Q: The target is a bacterial cupin domain-containing protein.

Target sequence: METVTEVVKNMAGGDGEVTIKRILGEKELNGKCGLYAQVTIQPGSSLGYHEHKNESETYYILSGTAEYNDNGTTRTVKAGDVTYTPDGCGHALKPIGNEPVVFMALIIFD

Starting nanobody: EVQLVESGGGLVQPGGSLTLSCAASGFTFSSSLMAWYRQAPGKKRELVAGITSGGTPKYADSVKGRFTISRDNAKNSVYLQMNSLRAEDTAVYYCAAYPNPLTPFREGNAYWGQGTLVTVSS

The two are predicted to dock like this:
Amino acid sequence: METVTEVVKNMAGGDGEVTIKRILGEKELNGKCGLYAQVTIQPGSSLGYHEHKNESETYYILSGTAEYNDNGTTRTVKAGDVTYTPDGCGHALKPIGNEPVVFMALIIFD
Amino acid sequence: EVQLVESGGGLVQPGGSLTLSCAASGFTFSSSLMAWYRQAPGKKRELVAGITSGGTPKYADSVKGRFTISRDNAKNSVYLQMNSLRAEDTAVYYCAAYPNPLTPFREGNAYWGQGTLVTVSS
């Protein structure tokens, strides 16, 4: 199955670019999930703070280390870590150091 | 606070044209997904047109070739040019915002304006 890759500049007010490889398309998501994708953020880029409405989002970190804003509280995440942002909460993420951060993102609709 | 303010609605004859505008604030507009929906009396609210952060448009089949969605990131605004209007286009038109550009055009995940009425009548 062929995947689609897109690049989003200044996503949610962040710096630089965020690369999104959509693992599932709209047909496969079948109105049940909003996204299943592998996301890559290079050093110097970031994903800005944003909130989720009537959905949740999970990140599963595959590689790299990042500063993660969890609904206003900052912590470090690394490979193997999982984040969960419920409805009405927000988050942001940026790489730490010289390696990209790569993670799986899953949006589940309420 | 996300705010969306529509304008440009009104009464127009069949075959006429209108331009709807939506001014947005409270989120990063340039990376958002924006859309116009409409709701006719007694009908479900339906997607009319959407536009990605990069400016790629999408249209409902019923409006293709007649309506054009556009965005101006410098003015935090999205527009709907409606040409060749028909009686069935009569509806309240709503601006919708998806501050995360990865959100599909799903009604439950949008922020909404108050709407602007378009009436197409002889």

A: Every structure and effect described here comes from computer prediction of the interface, not from measurement.

Q: With the starting nanobody as the reference, what does Pro101Phe + Arg106Val do?

A: Predicted affinity falls sharply. In the reference, these CDR3 residues both touch hydrophobic side chains: Pro101 lies against target Met11, and Arg106 against target Phe109. The new design cannot be placed reliably, so its contacts are unknown.

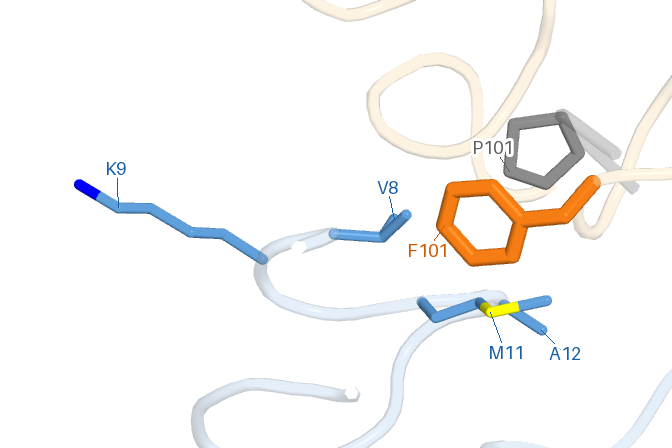
Pro101Phe overlaid on the reference pose, with the old side chain gray, the new one orange, and target Val8, Met11 and Ala12 blue. These views use one predicted model apiece and draw its polar contacts as dashes; the text goes by what most predictions agree on, which may be fewer bonds.

Q: What about Ser31Gly + Asn109Gly?

A: Predicted affinity falls. Ser31 in CDR1 touches target Met11 and hydrogen bonds to the Ala12 backbone. Asn109 in CDR3 bonds to target Glu55 and the Lys53 and Asn54 backbones, and touches Phe109. The glycines only graze the target, and new contacts elsewhere, including a salt bridge from binder Arg106 to target Glu55, apparently cannot compensate.

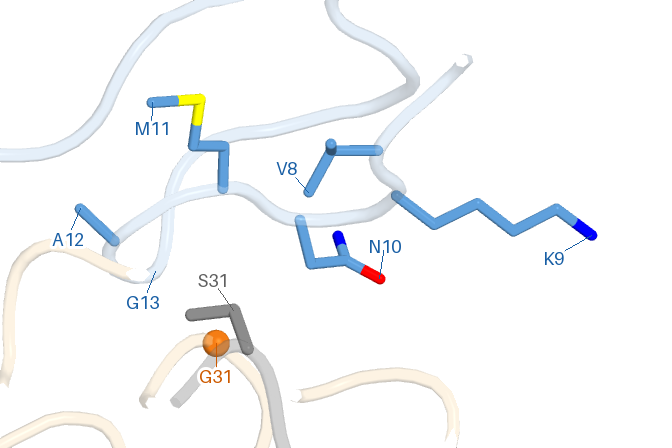
Ser31Gly beside target Asn10, Met11 and Ala12.

Q: How does Ser31Phe + Pro104Tyr fare?

A: It lowers predicted affinity. Phe31 rests on target Asn10 and Gly13 without serine's hydrogen bond, and binder Thr28 loses its contacts. In CDR3, Pro104 touches target Phe109, whereas tyrosine bonds to Arg22 and meets Glu26 and Leu29. Either rearrangement could be the costly one.

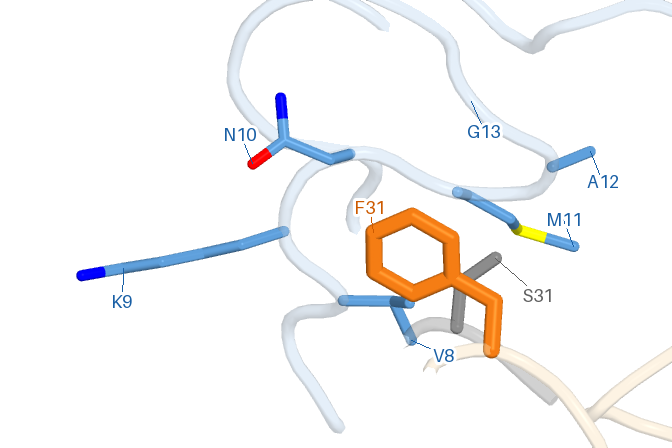
Ser31Phe near target Asn10, Ala12 and Gly13.

Q: And Pro57Thr + Pro104Thr?

A: Predicted affinity drops, even though binder Asn100 gains hydrogen bonds to target His52 and Glu55. Position 57 in CDR2 has no lasting contact either way, while Thr104 touches target Gly34 instead of Phe109. Leaving that ring may matter, as might the flexibility from removing two prolines.

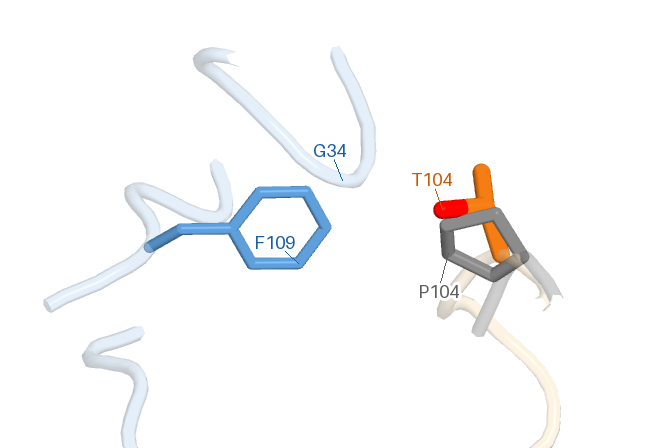
Pro104Thr with target Gly34 and Phe109.

Q: What happens with Asn109Met + Tyr111Phe?

A: There is a large fall in predicted affinity, and no dependable pose. Methionine cannot reproduce asparagine's hydrogen bonds to target Lys53, Asn54 and Glu55, a plausible cause. However, CDR3's Tyr111, which leans on target Lys53, also loses its hydroxyl.

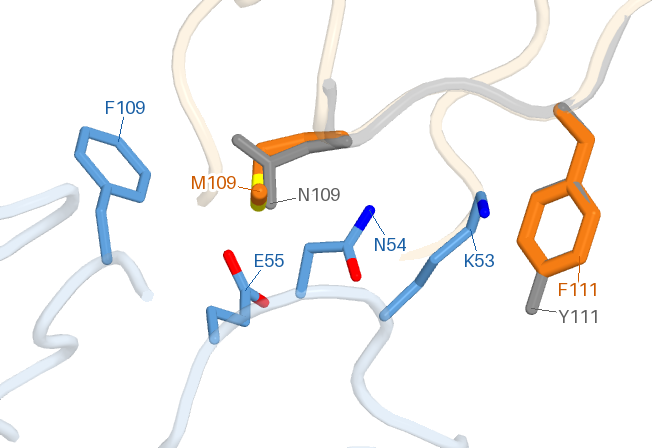
Asn109Met + Tyr111Phe overlaid on the reference pose, near target Lys53, Asn54, Glu55 and Phe109.

Q: What does Pro101Phe + Arg106Met give?

A: Predicted affinity falls steeply, and the binder's placement is uncertain. Methionine could in principle imitate arginine's long stem against target Phe109, yet it does not rescue the design. The trouble may be the missing charge, or a bulky ring replacing proline beside target Met11.

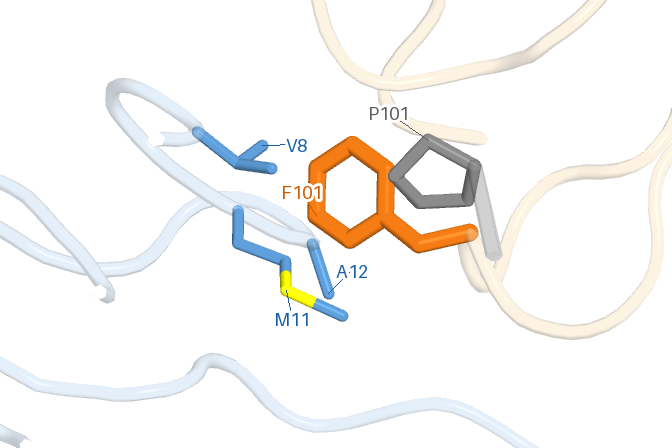
Pro101Phe overlaid on the reference pose, near target Val8, Met11 and Ala12.

Q: How about Arg106Tyr + Asn109Gln?

A: Predicted affinity is far lower. Both original residues touch target Phe109, and no trustworthy pose shows what their replacements do. Glutamine keeps the amide, but its extra carbon may spoil the spacing for bonds to the target backbone.

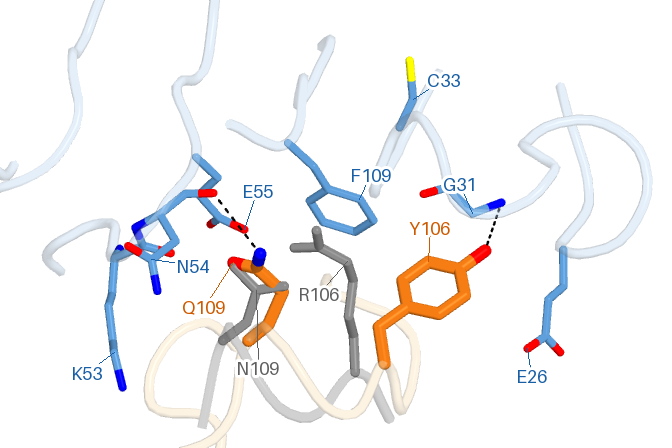
Arg106Tyr + Asn109Gln with target Lys53, Asn54, Glu55 and Phe109.

Q: What comes of Thr28Leu + Ser31Ile?

A: A steep fall in predicted affinity, with the pose unresolved. In the reference, these small CDR1 residues sit against the target's Met11 to Gly13 loop. Larger hydrocarbons may fit poorly there, and isoleucine has no hydroxyl to offer the target's Ala12 backbone.

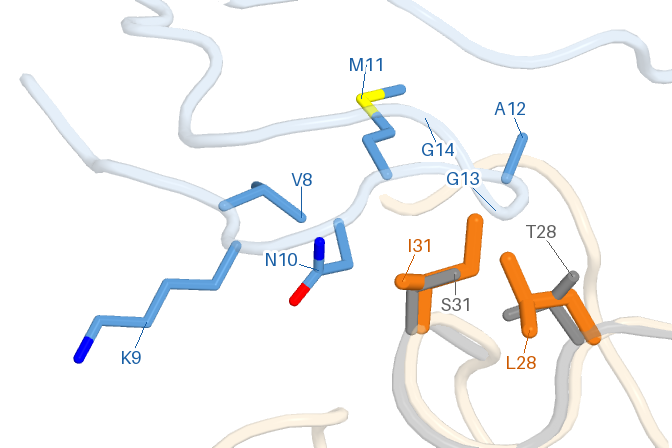
Thr28Leu + Ser31Ile overlaid on the reference pose, along target Met11, Ala12 and Gly13.

Q: And Pro101Leu + Arg106Gly?

A: Predicted affinity falls heavily, so the starting nanobody is still the reference. No reliable pose emerges. Besides altering the residues that meet target Met11 and Phe109, removing a proline and adding a glycine probably loosens CDR3.

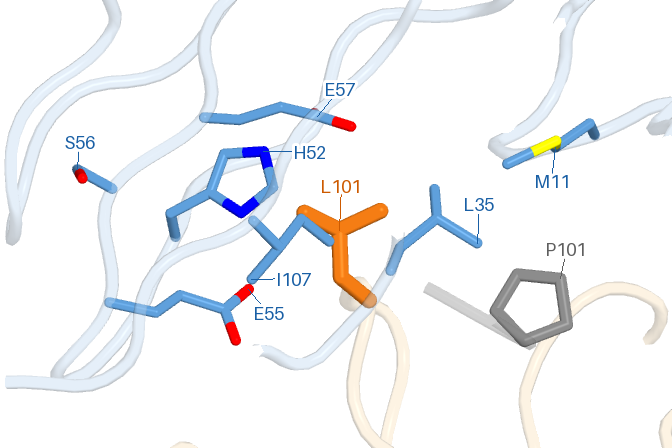
Pro101Leu overlaid on the reference pose, near target Met11, Leu35, His52 and Ile107.

Q: What does Ser32Tyr + Pro104Val do?

A: Predicted affinity rises, and this design becomes the reference. Ser32 in CDR1 has no stable contact, but tyrosine reaches target Glu51 with a hydrogen bond. Val104 keeps proline's nonpolar contact with target Phe109.

The pose also shifts. Binder Pro99 now touches target Glu51, and binder Ser53 bonds to the target's Ala12 backbone. Binder Ser31 trades its bond to Ala12 for packing, while Thr28 leaves that loop. The gain cannot be assigned to either substitution alone.

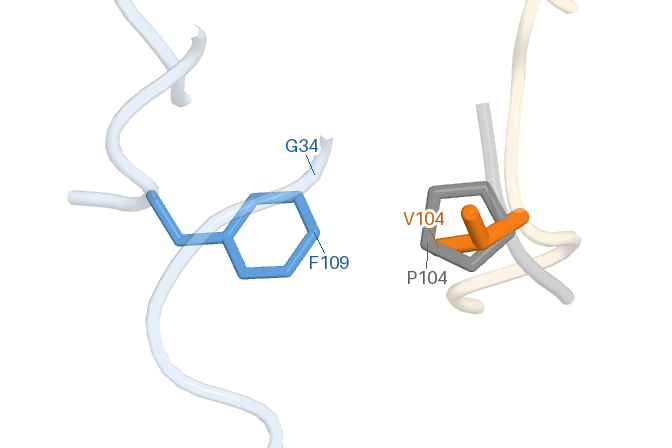
Pro104Val beside target Gly34 and Phe109.

Q: From there, how does Val104Tyr + Asn109Ser fare?

A: It cuts predicted affinity sharply. Tyr104 leaves target Phe109 for Arg22, Gly25, Glu26 and Leu29. Ser109 bonds to target Glu55 but lacks asparagine's Phe109 contact and its bonds to the Lys53 and Asn54 backbones. The new contacts seem a poor exchange for the old.

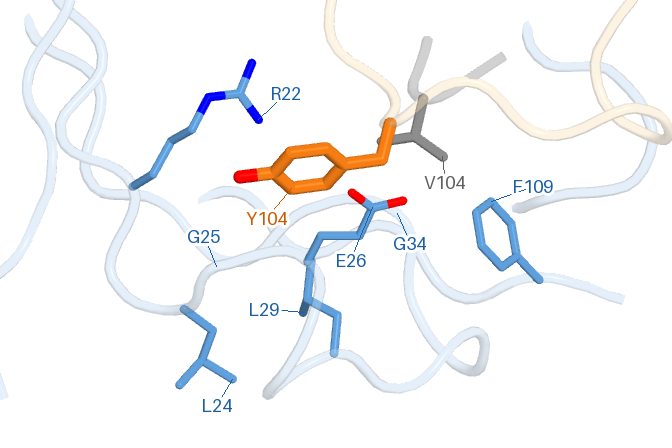
Val104Tyr with target Arg22, Glu26, Leu29 and Phe109.

Q: What about Thr52Asn + Asn109Tyr?

A: Predicted affinity drops a long way, and the complex has no convincing arrangement. Thr52 in CDR2 makes no regular target contact, so suspicion rests more on position 109, where a large ring replaces the compact amide holding target Lys53 and Asn54.

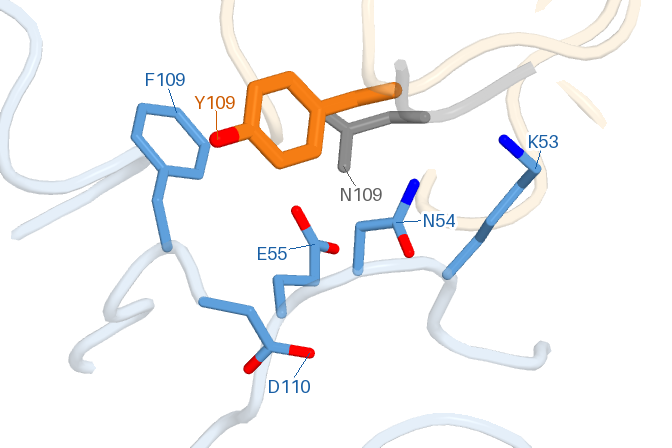
Asn109Tyr near target Lys53, Asn54 and Phe109.

Q: And Ser31Phe + Ser53Thr?

A: Predicted affinity is essentially unchanged, and the reference stays. Phe31 keeps the contact with target Ala12 and adds Gly13, while Thr53 in CDR2 loses serine's bonds to the target's Asn10 and Ala12 backbones. These effects may cancel, or both may be small.

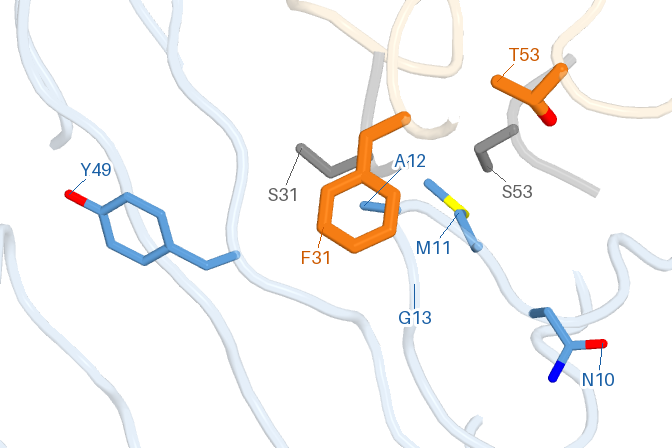
Ser31Phe + Ser53Thr beside target Asn10, Ala12 and Gly13.

Q: What happens with Leu33Pro + Ser53Thr?

A: Predicted affinity goes up, and both substitutions join the reference. The contacts do not explain why. Position 33 in CDR1 has no persistent contact before or after, Thr53 gives up serine's bonds, and binder Pro101 loses target Ala12. Proline might stiffen CDR1 next to Tyr32, but that is conjecture.

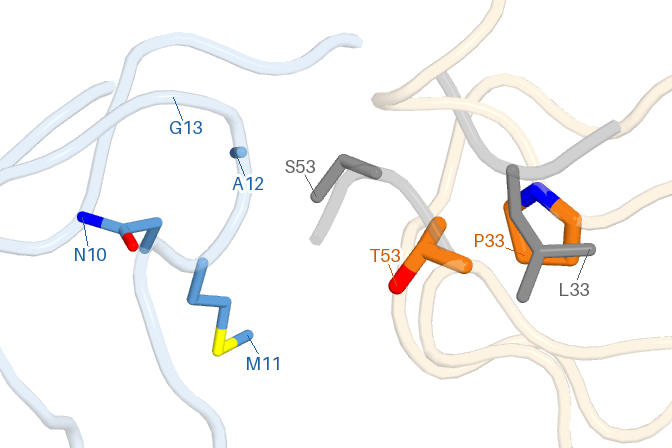
Leu33Pro + Ser53Thr with target Asn10, Met11 and Ala12.

Q: How does Asn100Phe + Tyr111Arg compare with that reference?

A: Its predicted affinity is much lower, with no clear pose. Asn100 in CDR3 touches target His52 and makes a hydrogen bond to Glu55, which a phenyl ring cannot supply. Arg111 would also put a positive charge where tyrosine rests against the target's positive Lys53. Either could hurt.

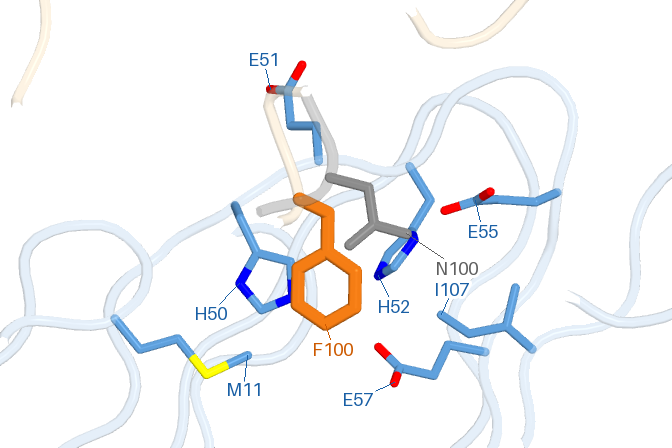
Asn100Phe near target His50, His52 and Glu55.

Q: What does Leu102Val + Tyr111Pro give?

A: Predicted affinity plunges, leaving the placement in doubt. Leu102 in CDR3 fits against the target's hydrophobic Met11 and Ile20, and valine may be too short to fill that space. Proline removes the ring beside target Lys53 and could distort the binder's backbone.

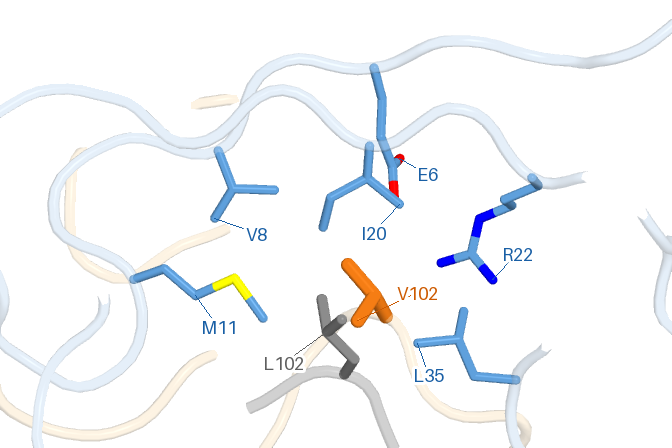
Leu102Val with target Met11, Ile20 and Leu35.

Q: And Leu102Thr + Arg106Leu?

A: Predicted affinity falls greatly, and the pose shifts. Thr102 still touches target Met11 and Ile20, adding Leu35 and a bond from its own backbone to Arg22, but its hydroxyl may suit this greasy patch poorly. Arg106 touches target Phe109 and bonds to the Asp110 backbone, whereas leucine meets only Glu26. Binder Pro99 also loses target Glu51.

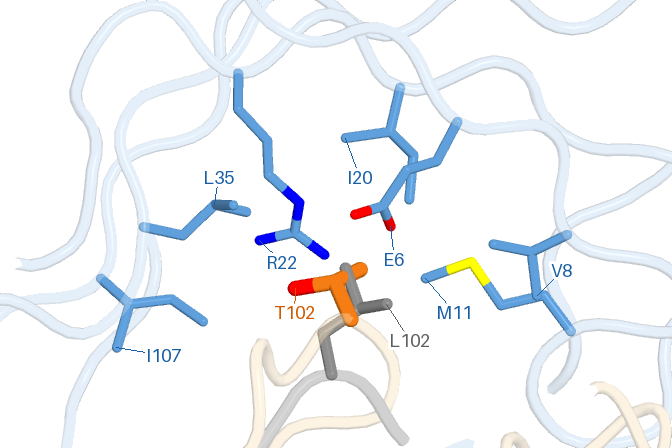
Leu102Thr among target Met11, Ile20, Arg22 and Leu35.

Q: How about Ser31Val + Pro101Ser?

A: The pair brings a large drop in predicted affinity. Val31 preserves the contact with target Ala12, but Ser101 loses proline's packing against Met11 and His50. That loss is the likelier cause, and binder Thr103's new contacts with target Glu55 and Ile107 do not appear to offset it.

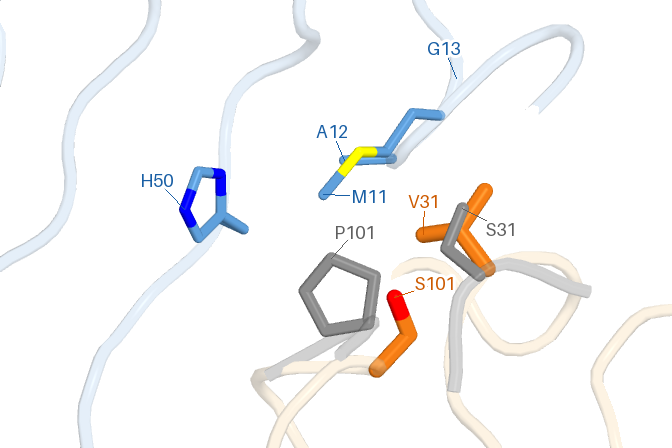
Ser31Val + Pro101Ser beside target Met11, Ala12 and His50.

Q: What does Asn100Arg + Asn109Gln do?

A: Predicted affinity falls sharply. Arg100 keeps target His52, adds His50 and Ile107, and forms a salt bridge with Glu55, none of which explains a fall. Gln109 retains target Asn54 and Phe109 but loses the Lys53 backbone bond. That loss, or the cost of burying a large charged group, may outweigh the gains.

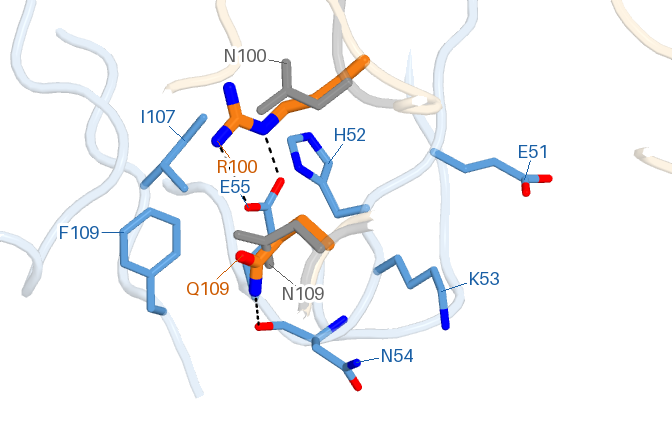
Asn100Arg + Asn109Gln with target His52, Lys53, Asn54, Glu55 and Phe109.

Q: Which design is best overall?

A: The one carrying Ser32Tyr + Leu33Pro + Ser53Thr + Pro104Val. Its predicted affinity is far above the starting nanobody's, and its interface is modelled with confidence.

Final sequence: EVQLVESGGGLVQPGGSLTLSCAASGFTFSSYPMAWYRQAPGKKRELVAGITTGGTPKYADSVKGRFTISRDNAKNSVYLQMNSLRAEDTAVYYCAAYPNPLTVFREGNAYWGQGTLVTVSS

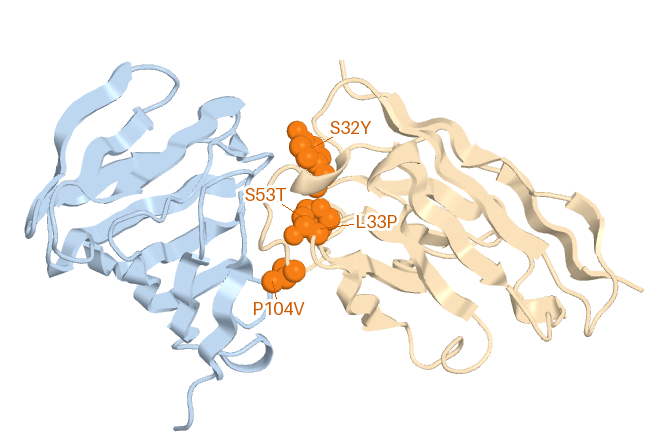
The final complex, with the target pale blue, the binder pale orange, and the side chains of Ser32Tyr + Leu33Pro + Ser53Thr + Pro104Val as orange spheres.

Q: So what does this target want from a binder?

A: The predictions favor an interface carried by CDR3, although paired substitutions make each position's preference an inference. On the nonpolar side, they favor compact Pro101 against target Met11 and His50, Leu102 against Met11 and Ile20, and a small hydrophobic residue such as Val104 against Phe109.

On the polar side, they favor short amides: Asn100 for target Glu55, and Asn109 for the target's Lys53 and Asn54 backbones. Arg106 combines packing on target Phe109 with a bond to the Asp110 backbone, while Tyr111 lies against target Lys53. In CDR1, the favored design has Tyr32, long enough to reach target Glu51 although that bond is not a steady feature of the final model, followed by Pro33.

The predictions disfavor designs that replace Pro101, Arg106 or Asn109, shorten Leu102, or put bulky residues at binder positions 100 and 104, even when new contacts appear.